Engineer: The target is a DUF6894 domain-containing protein from Microvirga, possibly just one domain of it, and the binder is a nanobody, numbered sequentially along its chain.

Target sequence: MPRFFVHVRSNGHCWSYDEFGLDFPDVETARRRTLRAAHDLIGVFAARGQDPRDHAVEIENEAGEVVWHMPFSELFLRDL

Starting nanobody: DVQLVESGGGVVQPGGSLRLSCVASGYSISYLNMGWYRQAPGKEREKVAHINIDGRTLYADSAKGRFTISRDESKNTVYLQMNSLRPEDTAAYYCRAVDADTFDRYWGQGTLVTVSS

Predicted complex (target, then binder):
């Protein structure tokens, strides 16, 4: 089962750097799980006086390649 | 701006040892999370070892107990000491730096390690 590493940037700086990773069957599953967790983080950033729109999450595979990048601004459903 | 140059690769017999070096320029490794990756012929690139700016290390299961990542900030250099080498360790080995604040990524061009009898 492939391993994925989820990193979070906050206000242009590292908030969380995932050293261990988690195993998911594919990148789509990793992305879906990550999206759910990112929704929970919006409140955390706001409570700390940070603008969620300055934050992003990325998923890295075992090859060290970023396979998904999502600015938190996209959680506000701009495509609607 | 950050350049990484690997060296120390070569041909060794099974059971042998090599030490790889990765010299960084343009930026201090005290601000970089550093790692070693490898790509064997016909395989995808894989993480081998990692050292964070706080000195914490992590190893792939295939490397544990045989490889040691270390750094020397005074020489702006990261090392991979490889012991008990096996034919399956044959690969191009790449140094990677990740800015601990921005996550900007930098790769070296690789150094070849061949383990054969």
């Amino acid at each position: 089962m492939p391993r994925f590493f989820v990193h979070v940037r906050s206000n242009g700086h590292c908030w969380s750097y995932d050293e261990f990773g988690l195993d998911f069957p594919d990148v789509e599953t990793a992305r879906r799980r990550t999206l759910r967790a990112a929704h929970d983080l919006i409140g955390v950033f706001a409570a700390r006086g940070q603008d969620p729109r300055d934050h992003a999450v990325e998923i890295e595979n075992e090859a060290g390649e970023v396979v998904w990048h999502m600015p938190f601004s996209e959680l506000f459903l701009r495509d609607l | 701006d950050v350049q990484l140059v690997e060296s120390g690769g070569g041909v060794v017999q099974p059971g042998g040892s090599l030490r790889l070096s990765c010299v960084a320029s343009g930026y201090s490794i005290s601000y970089l999370n550093m790692g070693w990756y490898r790509q064997a012929p016909g395989k995808e690139r894989e993480k081998v070892a990692h050292i964070n700016i706080d000195g914490r290390t992590l190893y792939a299961d295939s490397a544990k107990g045989r490889f040691t990542i270390s750094r020397d900030e005074s020489k702006n250099t990261v090392y991979l000491q490889m012991n008990s080498l096996r034919p399956e360790d044959t690969a191009a080995y790449y140094c990677r730096a990740v800015d601990a604040d921005t996550f900007d990524r930098y790769w070296g061009q690789g150094t070849l390690v061949t383990v054969s009898s």

How does the starting design sit?

Analyst: Every structure and outcome here is a computed prediction, with no laboratory measurement behind it. The nanobody's CDR3 lies against target strand residues including His7, Arg9 and Cys14, and its Arg96 and Arg105 form salt bridges with target Glu60, with Arg105 also reaching Glu58. CDR2 meets the target loop carrying Tyr17, Glu19 and Phe20. Framework residues Tyr37, Arg45, Lys47 and Trp107 gather around another target loop, Glu62 to Gly64.

Engineer: What does Ala100Ile do in CDR3?

Analyst: It is predicted to impair binding. The alanine only grazes target Cys14, and with isoleucine the complex has no reliable placement. A branched side chain may be awkward in this version of the loop, but there are no new contacts to confirm that.

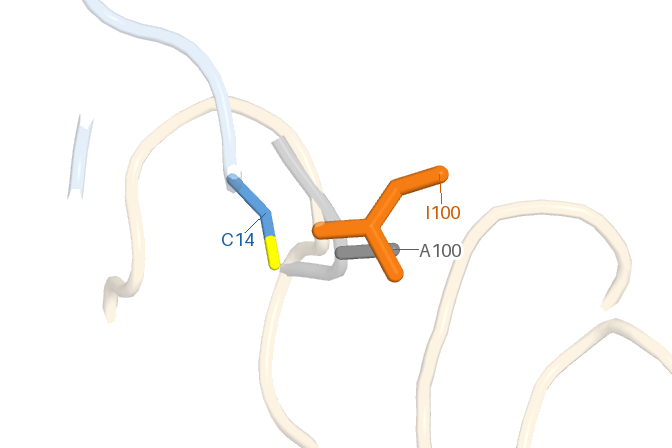
Ala100Ile beside target Cys14, with the old side chain gray, the new one orange and target residues blue. Throughout, dashed lines are the polar contacts of just the one model drawn; the text follows the consensus of the predictions, so the two can differ.

Engineer: And Val98Phe, in the same loop?

Analyst: It ranks about level with the start, which remains the incumbent. Valine hardly reaches target Tyr17. A phenyl ring could span the gap, but this candidate's pose is too uncertain to say whether it does.

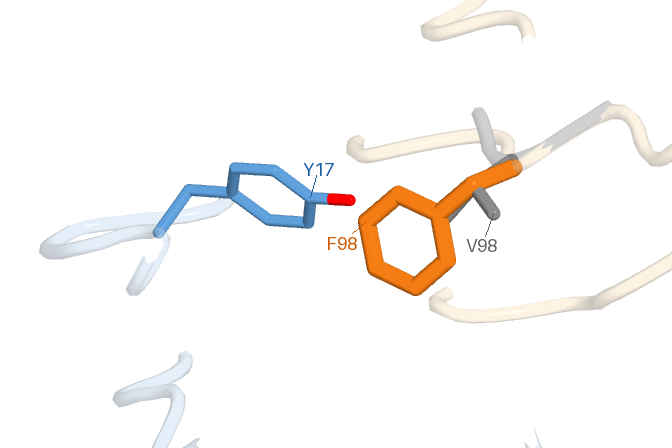
Val98Phe with target Tyr17.

Engineer: How does Asp101Gly fare, also in CDR3?

Analyst: This candidate is a poorer predicted binder. Asp101 rests against target His13 and makes a backbone-to-backbone hydrogen bond with Cys14. The glycine version gives no dependable pose. Glycine can make the same backbone bond, so lost packing or a floppier loop is a plausible cause.

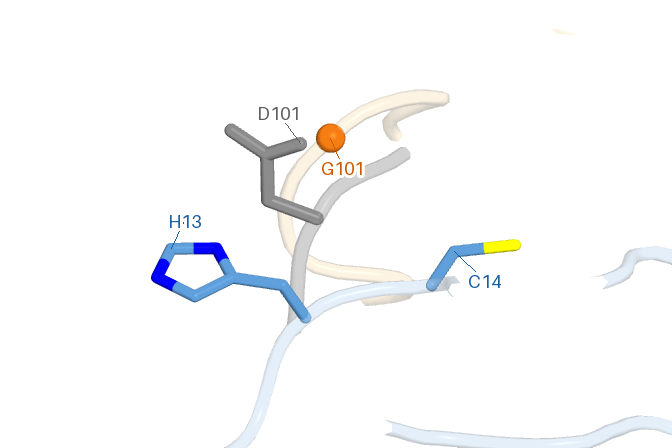
Asp101Gly with target His13 and Cys14.

Engineer: What about Asn52Trp+Thr102Glu, in CDR2 and CDR3?

Analyst: The pair ranks worse. Asn52 hydrogen-bonds to target Glu19, while Thr102 just brushes target Arg9 and Gly12. The mutant cannot be placed with confidence. Swapping a small polar partner for a bulky indole could be costly, though either mutation may be responsible.

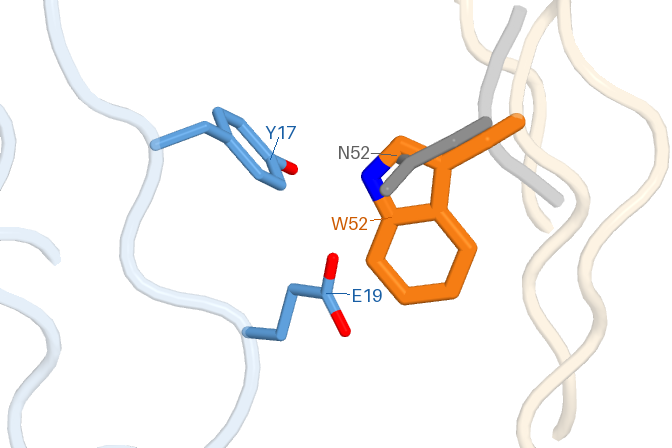
Asn52Trp with target Tyr17 and Glu19.

Engineer: What happens with Asn33Ile+Val98Phe, in CDR1 and CDR3?

Analyst: It is predicted to bind far more tightly and becomes the incumbent. Both old side chains only skim target Tyr17, whereas both new ones pack against it, plausibly burying the ring between hydrophobic groups. The binder's His50 shifts from Tyr17 to target Glu19, gaining a hydrogen bond. The backbone bond to target Cys14 passes from the binder's Asp101 to Ala100, and Asp101 stops packing against target His13. Since Val98Phe alone made no difference, Ile33 seems to matter, either by itself or in partnership with the ring.

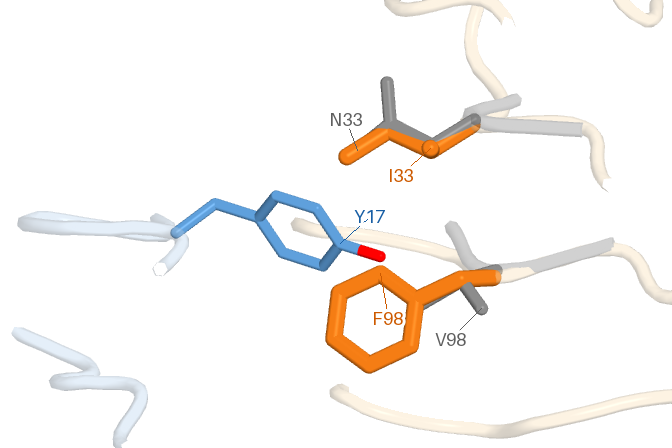
Asn33Ile+Val98Phe with target Tyr17.

Engineer: On that incumbent, how does Leu58Trp+Asp101Gly do, in CDR2 and CDR3?

Analyst: It is predicted to be harmful. Leu58 lies against target Glu19 and Phe20, and tryptophan keeps the Phe20 contact while hydrogen-bonding to the Glu19 backbone. Glycine gives up the hydrogen bond Asp101 now makes to target His13. The binder's His50 also loses its bond to Glu19, and Arg105 leaves target Val66. Gly101 was unfavorable earlier, so tryptophan need not be the cause.

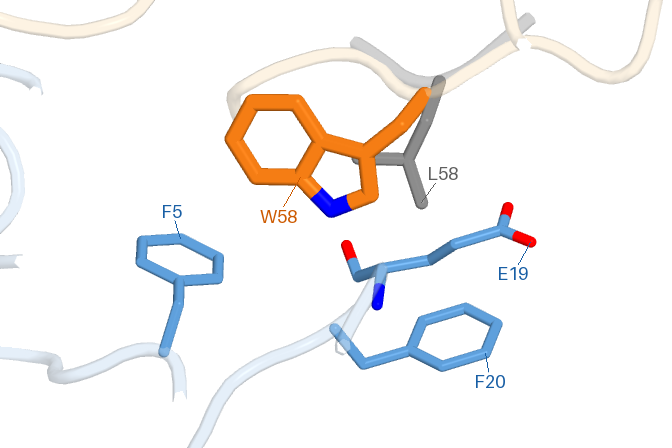
Leu58Trp with target Phe5, Glu19 and Phe20.

Engineer: And Thr102Ser in CDR3?

Analyst: The mutation is predicted to be harmless, with no gain either, so the incumbent stays. Threonine makes only glancing contact with target Arg9, as serine does with Arg9 and Gly12. The threonine's methyl group apparently contributes little.

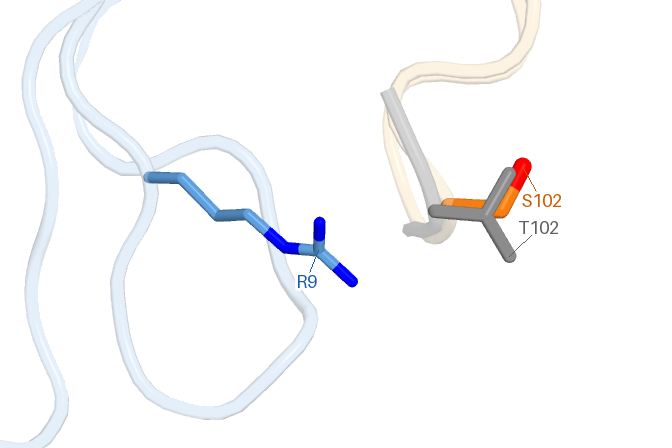
Thr102Ser with target Arg9.

Engineer: What does Arg105Trp do, toward the end of CDR3?

Analyst: It makes a far poorer predicted binder. Arginine forms salt bridges with target Glu58 and Glu60 and leans on Val66. With tryptophan, no trustworthy pose emerges. These neighboring strand glutamates probably need a positive partner, which a neutral ring cannot supply.

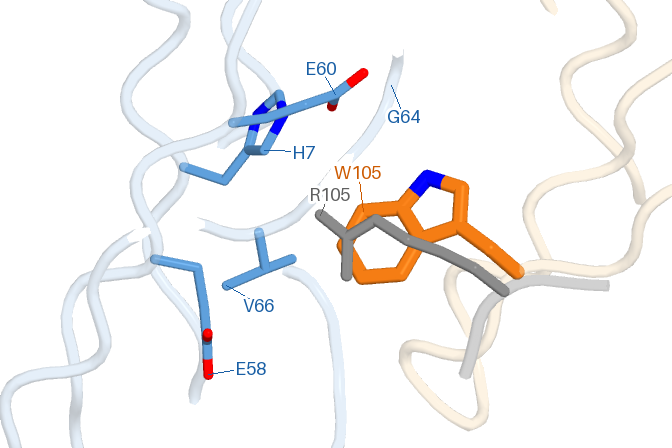
Arg105Trp with target His7, Glu58, Glu60, Gly64 and Val66.

Engineer: How about Ile33Thr+Leu58Phe, in CDR1 and CDR2?

Analyst: That candidate is predicted to bind more weakly. Threonine still sits against target Tyr17, though it offers less hydrophobic surface. Phenylalanine keeps leucine's contact with target Phe20 but trades Glu19 for Phe5. Hydrogen bonds from the binder's His50 to Glu19 and from its Arg96 to Tyr17 disappear. Those losses may explain the drop, but I cannot assign it to one mutation.

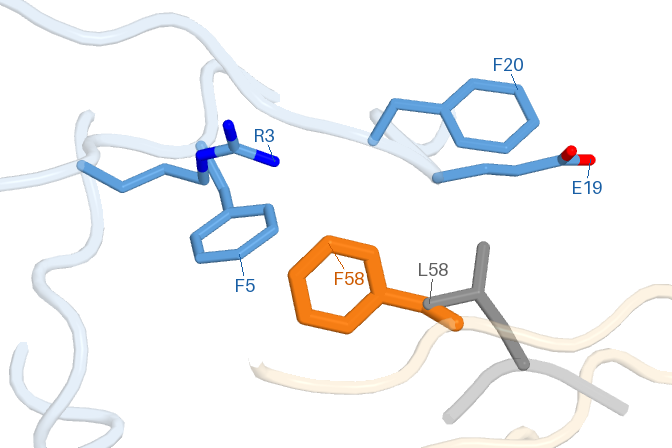
Leu58Phe with target Arg3, Phe5, Glu19 and Phe20.

Engineer: What comes of Ala100Ile+Phe103Met, both in CDR3?

Analyst: Together they are predicted to improve binding, and both enter the incumbent. Ile100 keeps the backbone bond to target Cys14, though not alanine's packing there. Met103 retains phenylalanine's contacts with target Arg9, Cys14 and Glu58, and exchanges His7 for His13. The binder's Phe98 now reaches Cys14 and Thr102 makes a backbone hydrogen bond to Arg9, while Arg105 leaves target Val66. Flexible methionine may let the loop settle against the strands. Still, Ala100Ile alone was unfavorable only on the starting design, so the credit here cannot be divided.

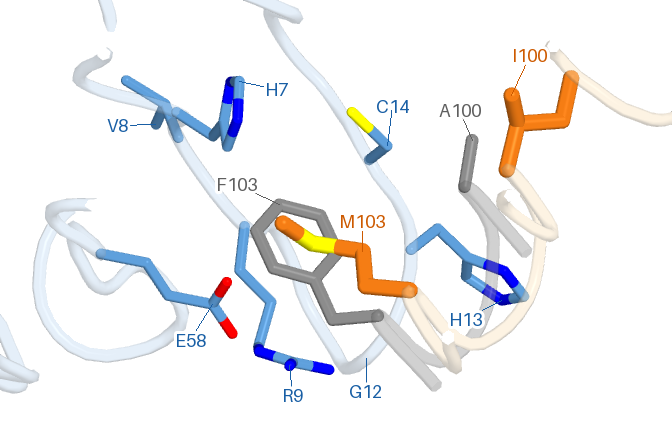
Phe103Met+Ala100Ile with target His7, Val8, Arg9, Gly12, His13, Cys14 and Glu58.

Engineer: And Arg96Tyr+Arg105Ser, again in CDR3?

Analyst: This one ranks far worse. In the incumbent, Arg96 hydrogen-bonds to target Tyr17 and pairs with Glu60, while Arg105 pairs with Glu58 and Glu60. Without them, the prediction finds no convincing arrangement, probably because the acidic patch loses its countercharges.

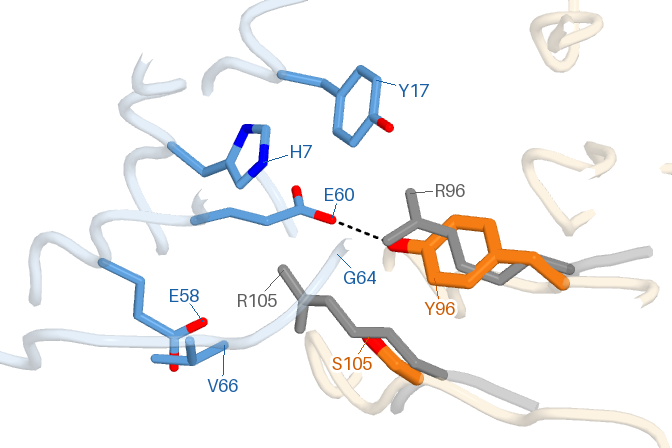
Arg96Tyr+Arg105Ser with target His7, Tyr17, Glu58, Glu60, Gly64 and Val66.

Engineer: What about Arg96Gln by itself?

Analyst: It is predicted to impair binding. The salt bridge to target Glu60 and the hydrogen bond to Tyr17 both go, leaving glutamine in faint contact with target Gly64. Polarity alone seems insufficient without arginine's reach and charge.

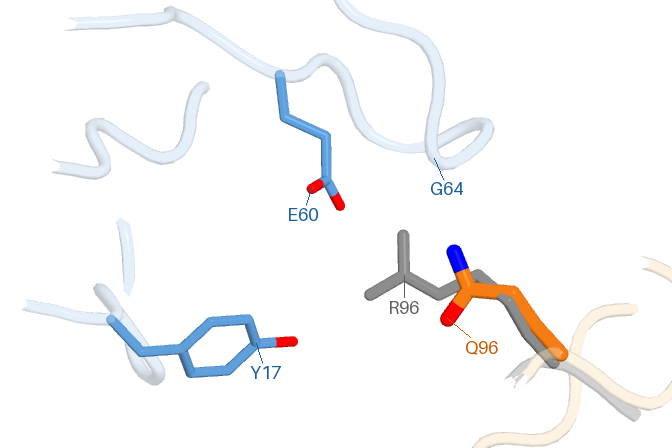
Arg96Gln with target Tyr17, Glu60 and Gly64.

Engineer: How does Arg96Lys+Phe98Trp compare, both in CDR3?

Analyst: It is predicted to bind much more weakly. Lysine keeps the salt bridge to target Glu60 and bonds to the Gly64 backbone, but lacks arginine's bond to Tyr17. Tryptophan stays against Tyr17 while trading target Cys14 for His7. Elsewhere the binder's Asn52 gains a bond to Tyr17, Ile100 packs against Cys14, Arg105 regains target Val66 and Met103 loses target His13. These contacts do not explain so large a drop, but keeping the charge is not enough to sustain this pair.

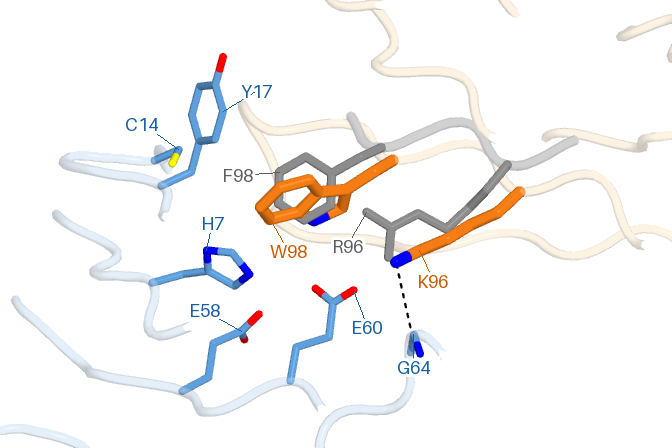
Arg96Lys+Phe98Trp with target His7, Cys14, Tyr17, Glu58, Glu60 and Gly64.

Engineer: What does Asp101Gln do in CDR3?

Analyst: It gives a better predicted binder, which takes over as the incumbent. Asp101 has a backbone hydrogen bond to target His13, while glutamine only brushes Gly12 and His13, so contacts do not account for the gain. One guess is that removing a negative charge suits this acidic site, provided the loop is not loosened, as it may be with glycine.

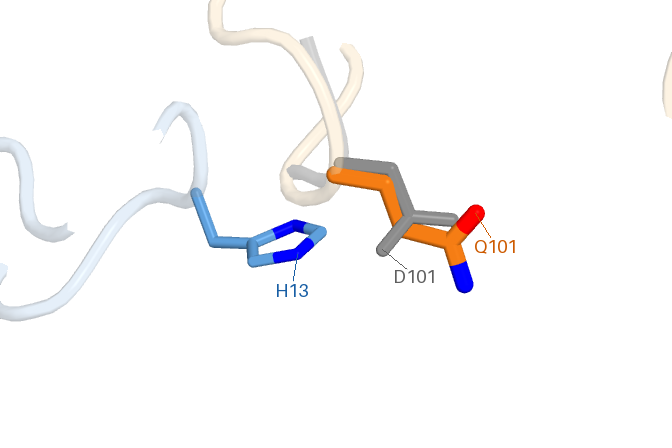
Asp101Gln with target His13.

Engineer: And Ile100Met+Arg105Met, in the same loop?

Analyst: They are predicted to be harmful. Met100 keeps the backbone bond to target Cys14 and adds packing against Cys14 and Tyr17. Met105 lies against target Glu60 and Val66, but the salt bridges to Glu58 and Glu60 are gone. The binder's Tyr37 gains a hydrogen bond to Glu60, and Met103 reaches target His7. The added contacts apparently cannot make up for the lost charge, which fits the other replacements of Arg105, though Met100 is not isolated.

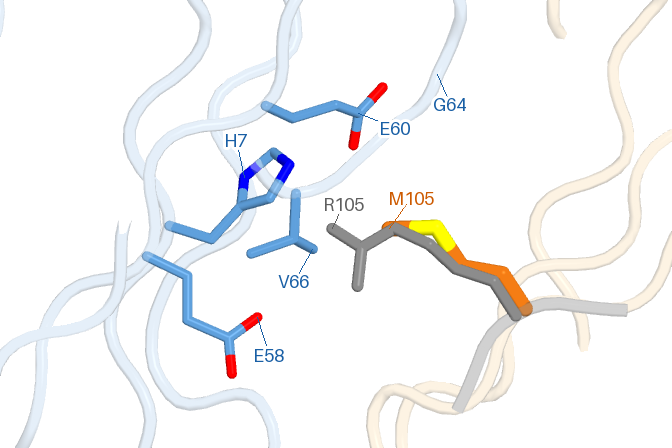
Arg105Met with target His7, Glu58, Glu60, Gly64 and Val66.

Engineer: How does Asn52Tyr+Phe98Met fare, in CDR2 and CDR3?

Analyst: The candidate ranks much worse. It replaces the asparagine that hydrogen-bonds to target Glu19 and the ring that lies against target Cys14 and Tyr17, and its pose is unresolved. Crowding at position 52, lost aromatic packing at 98, or both could be responsible.

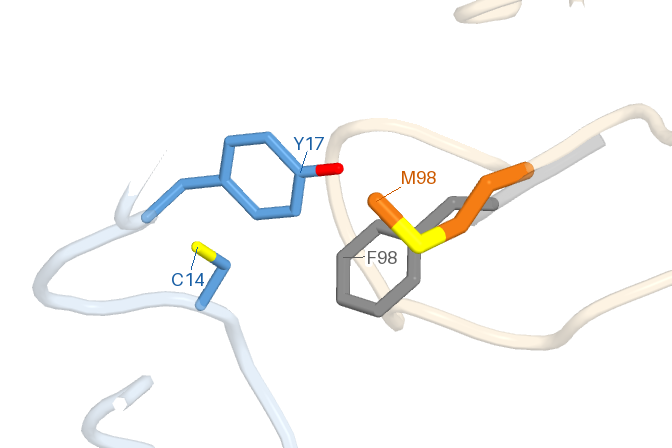
Phe98Met with target Cys14 and Tyr17.

Engineer: Which design comes out best overall?

Analyst: The one carrying Asn33Ile+Val98Phe+Ala100Ile+Asp101Gln+Phe103Met. It is a far better predicted binder than the start, with moderate confidence in its interface.

Final nanobody: DVQLVESGGGVVQPGGSLRLSCVASGYSISYLIMGWYRQAPGKEREKVAHINIDGRTLYADSAKGRFTISRDESKNTVYLQMNSLRPEDTAAYYCRAFDIQTMDRYWGQGTLVTVSS

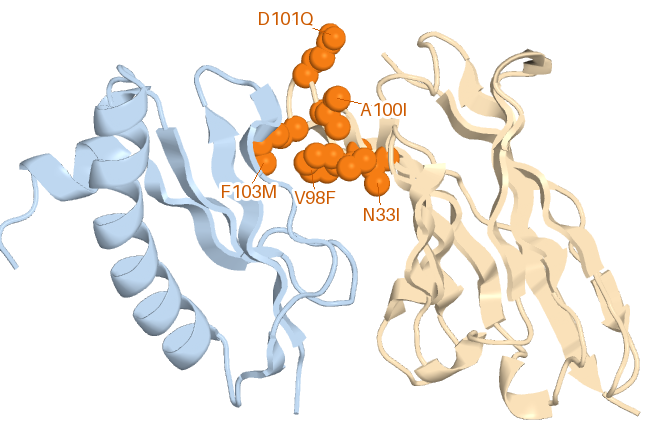
The whole final complex, with the target pale blue, the binder pale orange and side chains that differ from the start as orange spheres.

Engineer: What does this target want from a binder?

Analyst: The predictions favor arginines at binder positions 96 and 105, facing target Glu60 and Glu58, and hydrophobic cover for target Tyr17 from Ile33 and Phe98 together. Along the target strands they favor Ile100 with Met103, a combination that keeps the backbone bond to Cys14. Glutamine is preferred at binder position 101, while 102 accepts serine or threonine.

The best design also keeps binder His50, Asn52 and Arg56 as polar partners for target Glu19, with Leu58 against target Phe20. Its framework contacts with the target loop from Glu62 to Glu65 come from residues that were never varied.

The predictions argue against neutral replacements for either CDR3 arginine and against glycine at 101. Aromatics at binder positions 52 or 58, lysine at 96, and tryptophan or methionine at 98 also look unpromising, though each appears only alongside another mutation.